Student: The target is a DUF2240 family protein from Halobacteria.

Target sequence: MSDAFDPDELAGVIDLFGALTPTELESALGELAFKRGESVDPDAVTAAVDDAVASYAVVRYRDGDRTLLAPGPAAFPTLPPNAEDLPHILDVPDREIDHNAGVTAVADRLGADAATAIDAGDTAAIRRLLDVTYDVEVWSDAAAVDDIRDRLDTALAGE

Starting binder: MSYSEYQLELMRQQMEKIGTEEEKEEFEELFIEKKEQGVPLSEIVKILKERVVEIKKEKHKEEKQ

Predicted starting complex, target first:
Amino acid sequence: MSDAFDPDELAGVIDLFGALTPTELESALGELAFKRGESVDPDAVTAAVDDAVASYAVVRYRDGDRTLLAPGPAAFPTLPPNAEDLPHILDVPDREIDHNAGVTAVADRLGADAATAIDAGDTAAIRRLLDVTYDVEVWSDAAAVDDIRDRLDTALAGE
Amino acid sequence: MSYSEYQLELMRQQMEKIGTEEEKEEFEELFIEKKEQGVPLSEIVKILKERVVEIKKEKHKEEKQ
């Protein structure tokens, strides 16, 4: 996409395994780039992951001492070309997503992003975050977003 | 279970909780229609999610009034 990969493709690659560490995702993207005669820039992967997390397409959560990435509430996972071969190439186990940890991570980020957007009077961000509250509700039954949505709605009405 | 299969099942459960009989029928008819057209499951989930979000927004608006 604009840089290394679009967020839905990152989510698609991650979904092949359920969840990946950032290092495992970088390895996966490196394999796909190699098939195109290219190499992957680790800083570009880090930036793409950060952008995907910020847009709620990927969720980053702790699993013991490591960080895992999983598809987020705004994701529509899409497989890039040849990605279906990755489970045969990478020595990465299939993982079961810790949905509770994912929900907690998303709720914490959403609360922080909402506070920032409200404090800044950033109407565009407020509208985006309102849409995210509905994405989160569909994504998980643990709908702890009512208070965040109310704050966003109130802020939008005052603007 | 894949992410798309998981999301579809979760949306079905949510529609049972919040959907009218007409909305639940619409949801399943849309799923069947797209499946018969050969649309990949991930894209069907996207279409259905957009509809579920619309329904949730409508019900949230009604609650505030």
């Amino acid at each position: 996409m604009s840089d290394a990969f679009d967020p839905d493709e990152l989510a698609g690659v991650i979904d092949l395994f359920g969840a990946l560490t950032p290092t495992e995702l970088e390895s996966a993207l490196g394999e796909l780039a190699f098939k195109r005669g290219e190499s992957v820039d680790p800083d570009a992967v880090t930036a793409a992951v950060d952008d995907a997390v910020a847009s709620y397409a990927v969720v980053r959560y702790r699993d013991g001492d490591r960080t895992l990435l999983a598809p987020g509430p705004a994701a529509f996972p899409t497989l890039p070309p040849n990605a279906e071969d990755l489970p045969h190439i990478l020595d990465v186990p299939d993982r079961e997503i810790d949905h509770n940890a994912g929900v907690t991570a998303v709720a914490d980020r959403l609360g922080a992003d909402a506070a920032t957007a409200i404090d800044a009077g950033d109407t565009a961000a407020i509208r985006r975050l309102l849409d995210v509250t509905y994405d989160v509700e569909v994504w998980s039954d643990a709908a702890a977003v009512d208070d965040i949505r109310d704050r966003l709605d109130t802020a939008l009405a005052g603007e | 279970m894949s992410y798309s299969e998981y999301q579809l099942e979760l949306m079905r459960q949510q529609m049972e909780k919040i959907g009218t009989e007409e909305e639940k029928e619409e949801f399943e008819e849309l799923f069947i229609e797209k499946k018969e057209q050969g649309v990949p499951l991930s894209e069907i989930v996207k279409i259905l999610k957009e509809r579920v979000v619309e329904i949730k927004k409508e019900k949230h608006k009604e609650e505030k009034q």

All structures and binding outcomes here are predicted by computation, not measured.

Is the M1S variant predicted to be an improvement or a regression over the starting binder?

Tutor: An improvement. At the binder's N-terminus, M1 has no stable contact, whereas serine hydrogen bonds to target D15. A small polar residue seems to suit this acidic neighbor. This variant becomes the parent sequence.

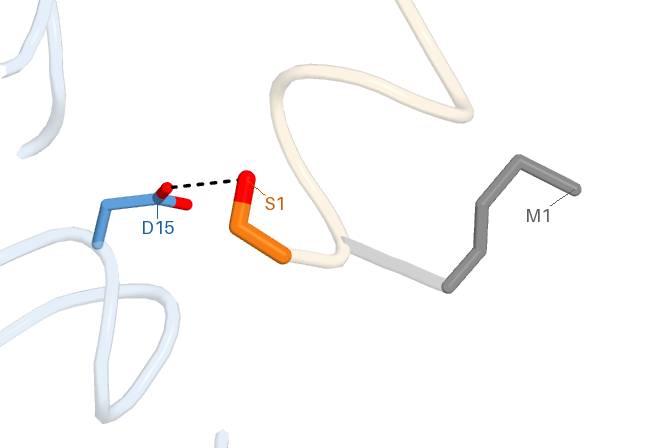
M1S near target D15, with the old side chain gray, the new one orange and target residues blue. These views use one predicted model apiece and draw its polar contacts as dashes; only those that persist from model to model count as bonds in the text.

Student: With Y3T and V52K, is the binder expected to become less sticky?

Tutor: Yes, far less, so the parent stays. In helix 1, Y3 nestles against target D15, P71, P77 and W139 and hydrogen bonds to the target's G72 backbone. The binder now sits differently: T3 bonds to target E84, and position 52, in helix 3, moves from target V138 to F76. Losing the ring may remove an anchor, though the lysine could also be responsible.

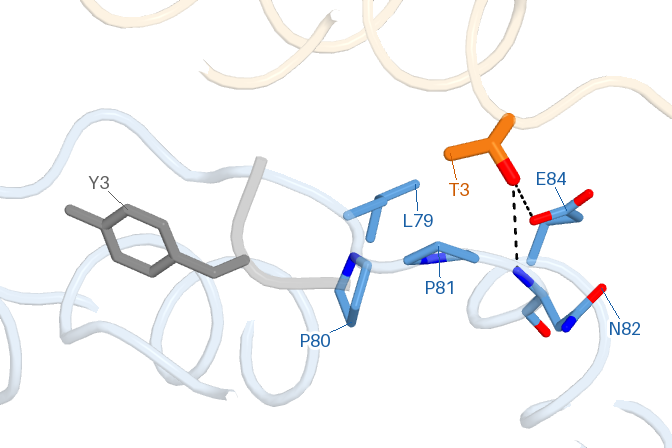
Y3T with target L79, P80, P81, N82 and E84.

Student: In what direction, if any, would L10A with K56M move predicted binding?

Tutor: Upward, giving a new parent sequence. In helix 1, L10 rests against target S140 and D141, while alanine only grazes V138 and W139. In helix 3, M56 keeps lysine's contacts with target Y134, E137 and V138, minus the E137 salt bridge.

Binder Y3 gains a hydrogen bond to target W139, Y6 bonds to that residue's backbone, and Q7 switches from W139 to the target's A75 backbone. Binder M11 leaves target V138. Helix 1 may be seated better, but neither substitution can take sole credit.

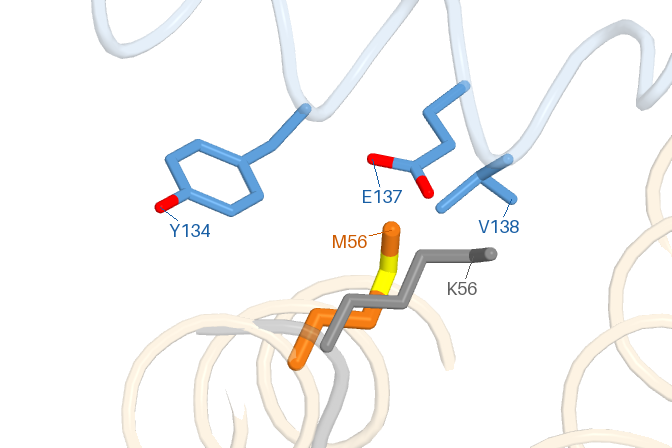
K56M with target Y134, E137 and V138.

Student: Is modeled binding lost with A10I, V53F and M56Y?

Tutor: Yes, it declines sharply, and we keep the parent. I10 touches target S140, F53 spreads from target Y134 to D131 and D135, and Y56 loses target V138. The hydrogen bonds that binder Y3, Y6 and Q7 just gained disappear. Together, the bulkier side chains may disturb the fit.

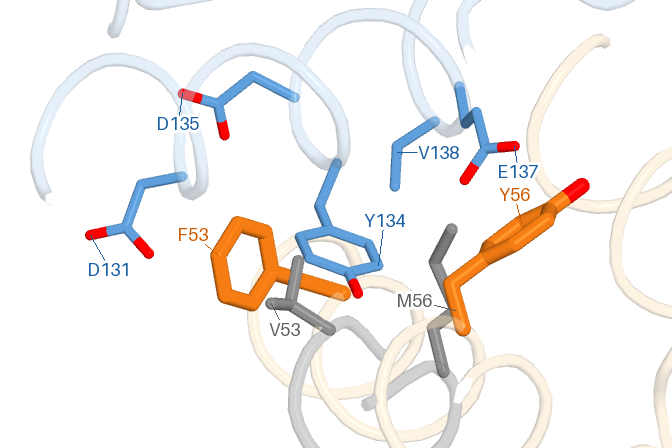
M56Y and V53F with target D131, Y134, D135, E137 and V138.

Student: Do K49A and H60S make for a predicted improvement or a regression?

Tutor: Neither; the variant performs on par, so the parent stands. In helix 3, A49 still touches target F76 but loses lysine's salt bridge to D135 and hydrogen bond to the P73 backbone. Further along, S60 gives up histidine's contact with target R149 and just brushes Y134. Those lost contacts appear dispensable.

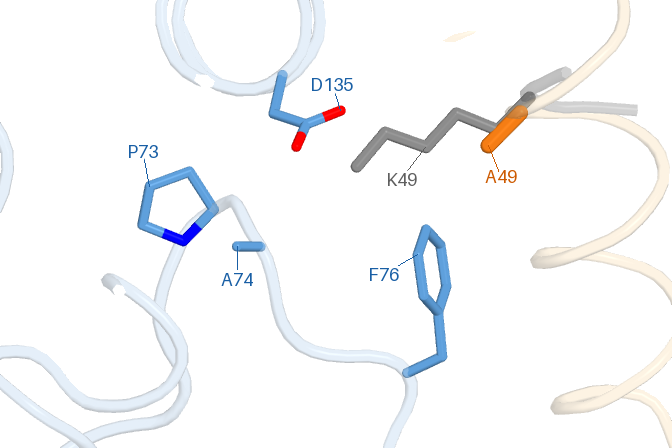
K49A with target P73, A74, F76 and D135.

Student: Does K64M make the modeled binder less sticky?

Tutor: No, it is equally sticky, and the parent is unchanged. Near the binder's C-terminus, K64 scarcely reaches target D153, and methionine finds no lasting partner, so there seems little to lose.

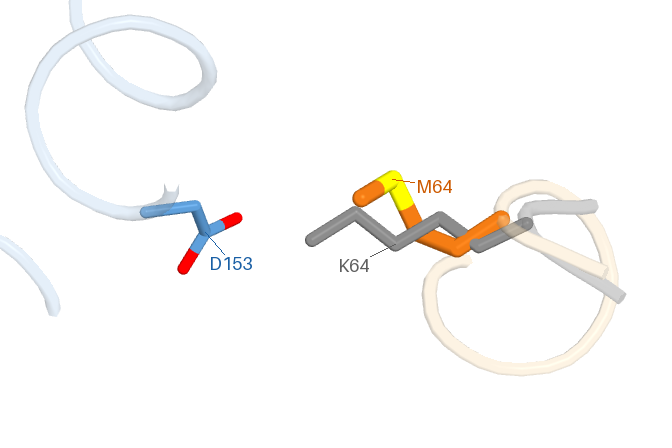
K64M near target D153.

Student: Which way would A10S with K57P move predicted binding?

Tutor: Steeply downward, so both are dropped. S10 adds a hydrogen bond to the target's W139 backbone. P57 keeps lysine's contact with target Y134 but loses the salt bridge to D131. Proline also lacks the backbone NH that helices rely on, so it may strain helix 3, although serine's share is unknown.

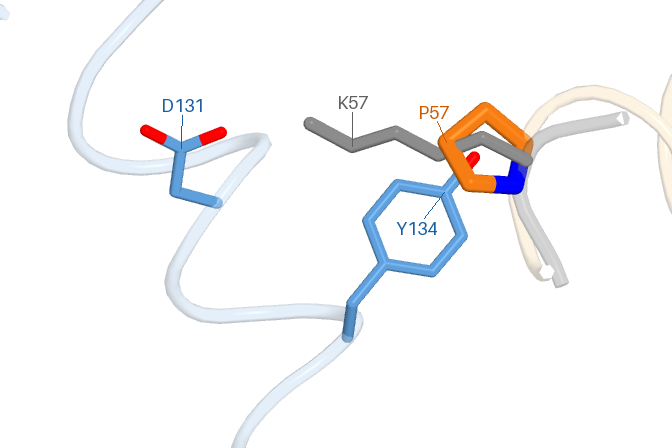
K57P with target D131 and Y134.

Student: Is binding predicted to be lost with Q14M, S42V and H60F?

Tutor: No, it's gained, and this becomes the parent sequence. In helix 1, M14 lies against target E137, which glutamine hardly reached. In helix 3, V42 turns serine's glancing contact with target F76 and P77 into real packing, and F60 touches target D153 as well as R149. Valine is a natural match for those nonpolar rings, but the gain belongs to the set.

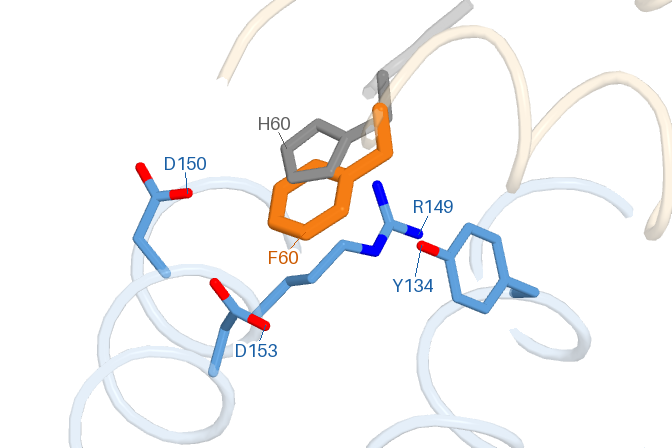
H60F with target Y134, R149, D150 and D153.

Student: Is K46R with K57F an improvement or a regression in the predictions?

Tutor: A large regression, so we retain the parent. In helix 3, R46 keeps lysine's contact with target F76 and adds P77, including a hydrogen bond to its backbone. F57 stays against target Y134 but cannot pair with D131, and binder K49 packs less against target D135. Both variants that remove K57 fare badly, suggesting its salt bridge matters, though each carries another substitution.

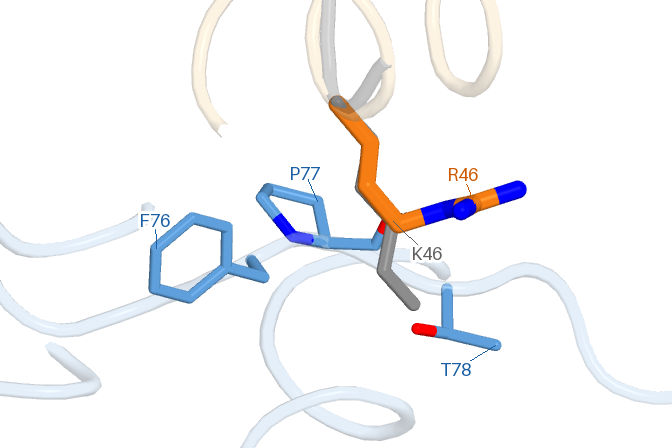
K46R with target F76, P77 and T78.

Student: With S2R, should we expect a less sticky binder?

Tutor: No, an equally sticky one, so the parent remains. At the start of helix 1, arginine preserves serine's backbone hydrogen bond to target D15. It also bonds to the target's L16 backbone, touches G18 and forms a salt bridge with D94. These additions don't explain the flat result.

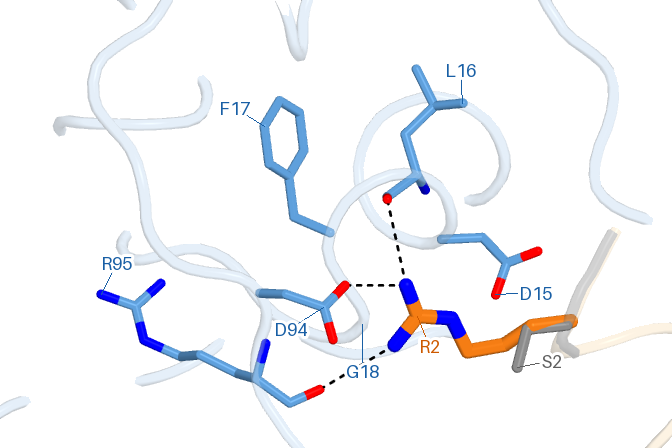
S2R with target D15, L16, G18 and D94.

Student: Where does predicted binding go when S2R is combined with V53I and F60H?

Tutor: It stays put, as does the parent. R2 again reaches target D94, I53 meets target Y134 just as valine does, and H60 keeps target R149 while losing D153. Position 53 apparently has room for a slightly larger aliphatic residue.

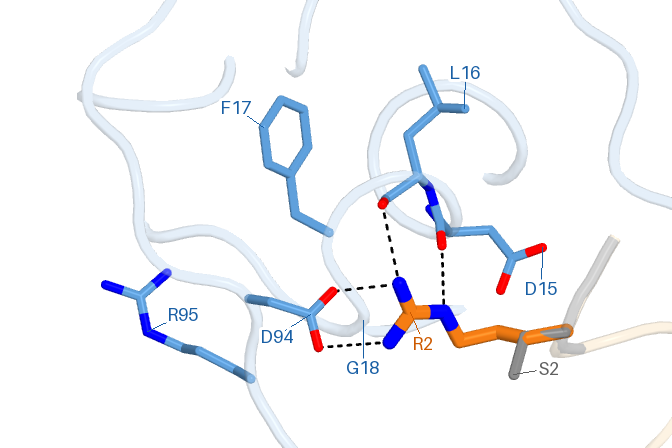
S2R in the combined variant, with target D15, L16, G18 and D94.

Student: Is computed binding lost with F60K?

Tutor: No, it's preserved, and the parent keeps its place. Lysine trades the ring's contacts with target R149 and D153 for salt bridges to E137 and D146. It also sits near the positive R149, so attraction and repulsion may offset each other.

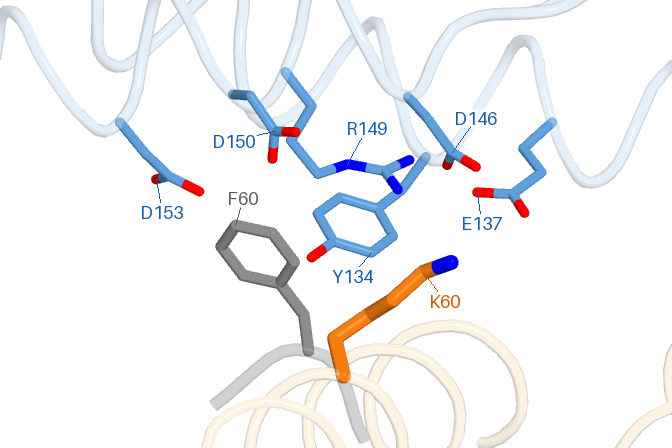
F60K with target E137, D146, R149 and D153.

Student: Would K49R be a predicted improvement or a regression?

Tutor: Neither, so K49 stays. Arginine reproduces lysine's hydrogen bond to the target's P73 backbone, its contact with F76 and its salt bridge to D135. One long, positive side chain seems to stand in for the other.

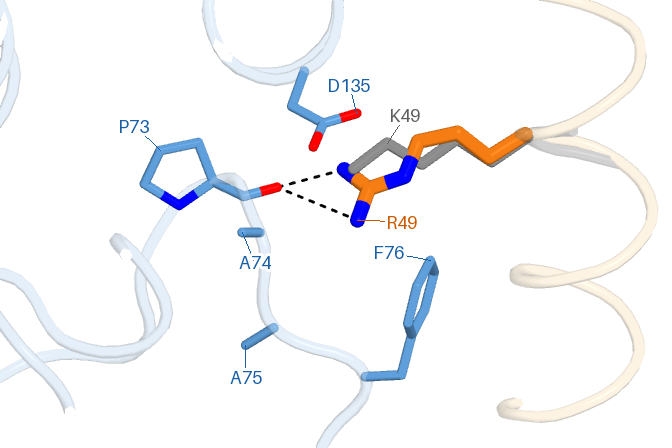
K49R with target P73, F76 and D135.

Student: Does K49A alone leave the binder less sticky in the model?

Tutor: No, about as sticky, and the parent is kept. Alanine again holds on to target F76 while giving up P73 and D135, and binder A10 and M14 now meet target V138. A salt bridge can look important yet add little, perhaps because charged groups must shed water to pair.

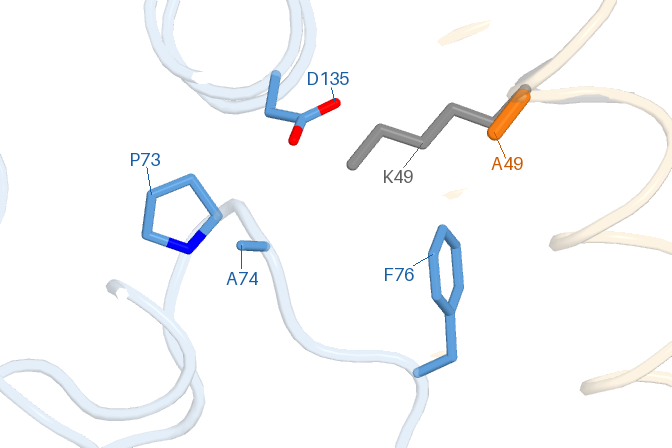
K49A with target P73, F76 and D135.

Student: In what direction would A10V shift expected binding?

Tutor: Downward, so the parent keeps alanine. Valine only skims target V138, W139 and S140. Binder M11 gains contact with target V138, but binder V45 loses target F76. This substitution comes alone, so position 10 itself matters. Valine's branched side chain may nudge the helices out of place, and it favors a helix less than alanine does.

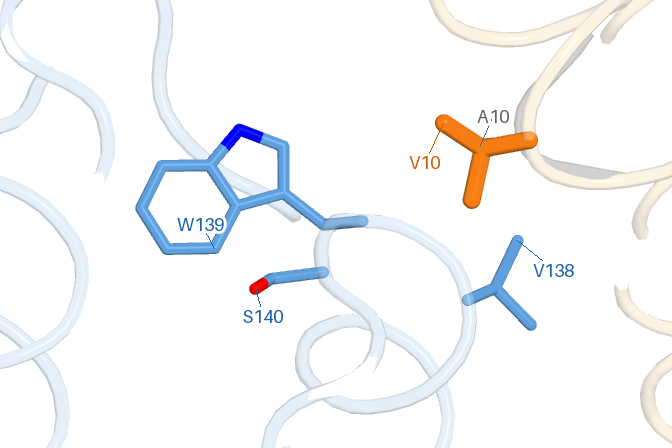
A10V with target V138, W139 and S140.

Student: Does V42L cost any predicted binding?

Tutor: No, binding is preserved, and we stay with the parent. Leucine covers target F76 and P77 as valine does, so either aliphatic side chain seems to serve this nonpolar patch.

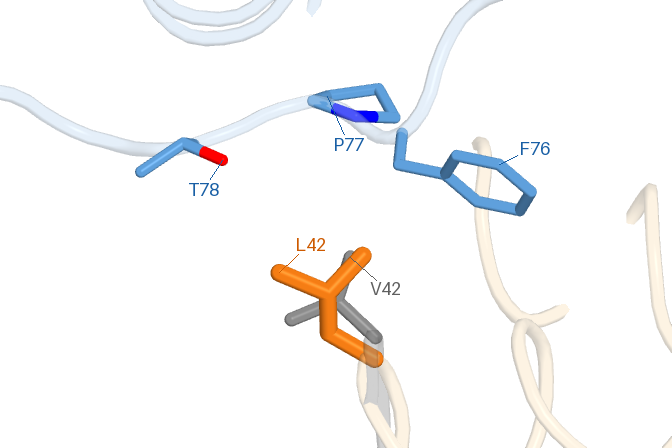
V42L with target F76, P77 and T78.

Student: Is F60Y modeled as an improvement or a regression?

Tutor: It performs on par and isn't adopted. Tyrosine keeps the ring against target R149 and D153 and adds a hydrogen bond to D150. That bond may merely replace one with water.

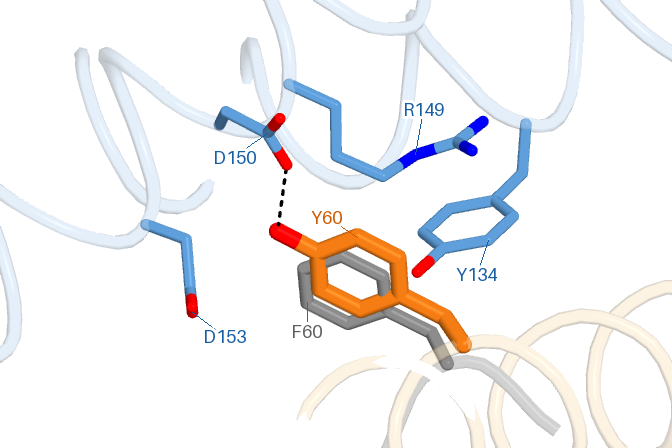
F60Y with target R149, D150 and D153.

Student: With F60R, is the binder predicted to become less sticky?

Tutor: No, equally sticky, so the parent carries on. Arginine forms salt bridges with target D150 and D153 but lies against the like-charged R149. With histidine, lysine, tyrosine and arginine all in variants that match the parent, phenylalanine looks unlikely to explain the earlier gain by itself.

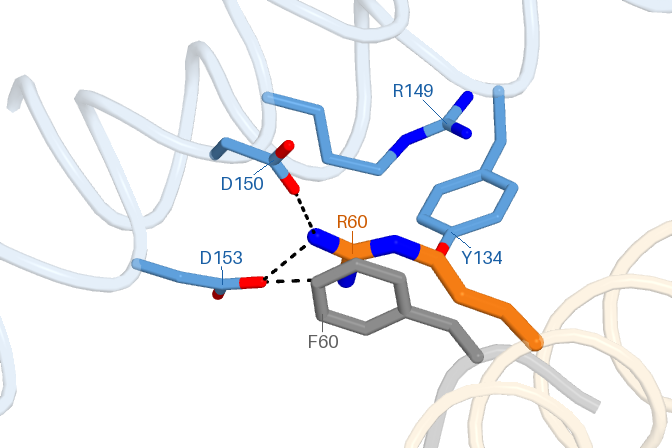
F60R with target R149, D150 and D153.

Student: How would K46I, M56K and K64F move predicted binding?

Tutor: Far downward, so the parent stays. I46 still touches target F76, while F64 loses the salt bridge that K64 makes with target D150 in this parent. K56 pairs with target E137, but loses V138 and comes close to the positive R149. Binder Y3 also loses target W139, and Q7 its bond to the A75 backbone. This partly undoes the arrangement that arrived with L10A and K56M, which points toward position 56 without isolating it.

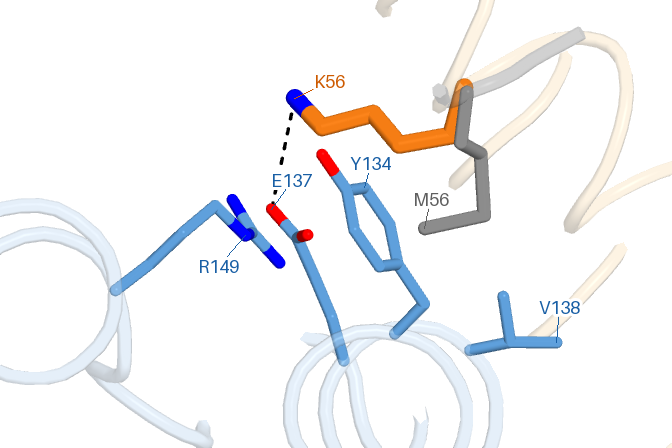
M56K with target Y134, E137, V138 and R149.

Student: Which design is best overall?

Tutor: The one carrying M1S, L10A, Q14M, S42V, K56M and H60F. It is predicted to bind far better than the start, with a confidently modeled interface.

Final binder: SSYSEYQLEAMRQMMEKIGTEEEKEEFEELFIEKKEQGVPLVEIVKILKERVVEIMKEKFKEEKQ

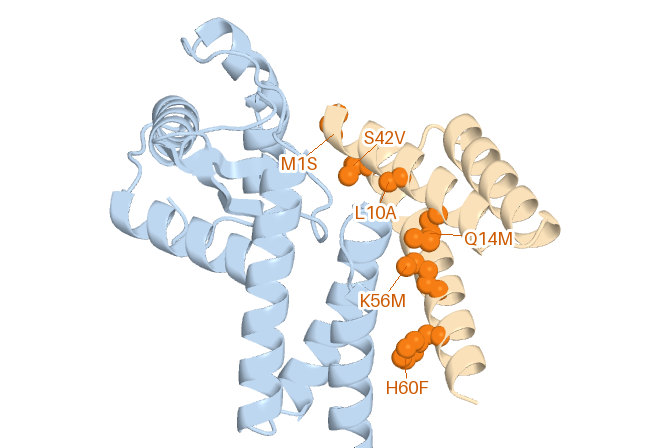
The whole final complex, with the target pale blue, the binder pale orange and side chains that differ from the start as orange spheres.

Student: What does this target want from a binder?

Tutor: On and just before helix 1, the predictions favor a small polar residue at position 1 for target D15, and tyrosine at 3 among target P71, P77 and W139. Binder Y6 and Q7 supply hydrogen bonds to the target's backbone, alanine suits position 10, and M14 lies along target E137.

On helix 3, they favor valine or leucine at 42 for target F76 and P77, with binder V45 and K46 also against F76. Target Y134 is best met by valine or isoleucine at 53, methionine at 56 and lysine at 57, which also pairs with target D131. Support for Y3, M14, K46, M56 and K57 comes only from combined substitutions.

Binder positions 2, 49, 60 and 64 look tolerant, and extra salt bridges at 2 or 60 bring no predicted gain. The predictions argue against valine at 10 and, less certainly, against other residues larger than alanine there, removing the ring at 3, adding rings at 53 and 56 together, and giving up the positive charge at 57, especially for a proline within the helix.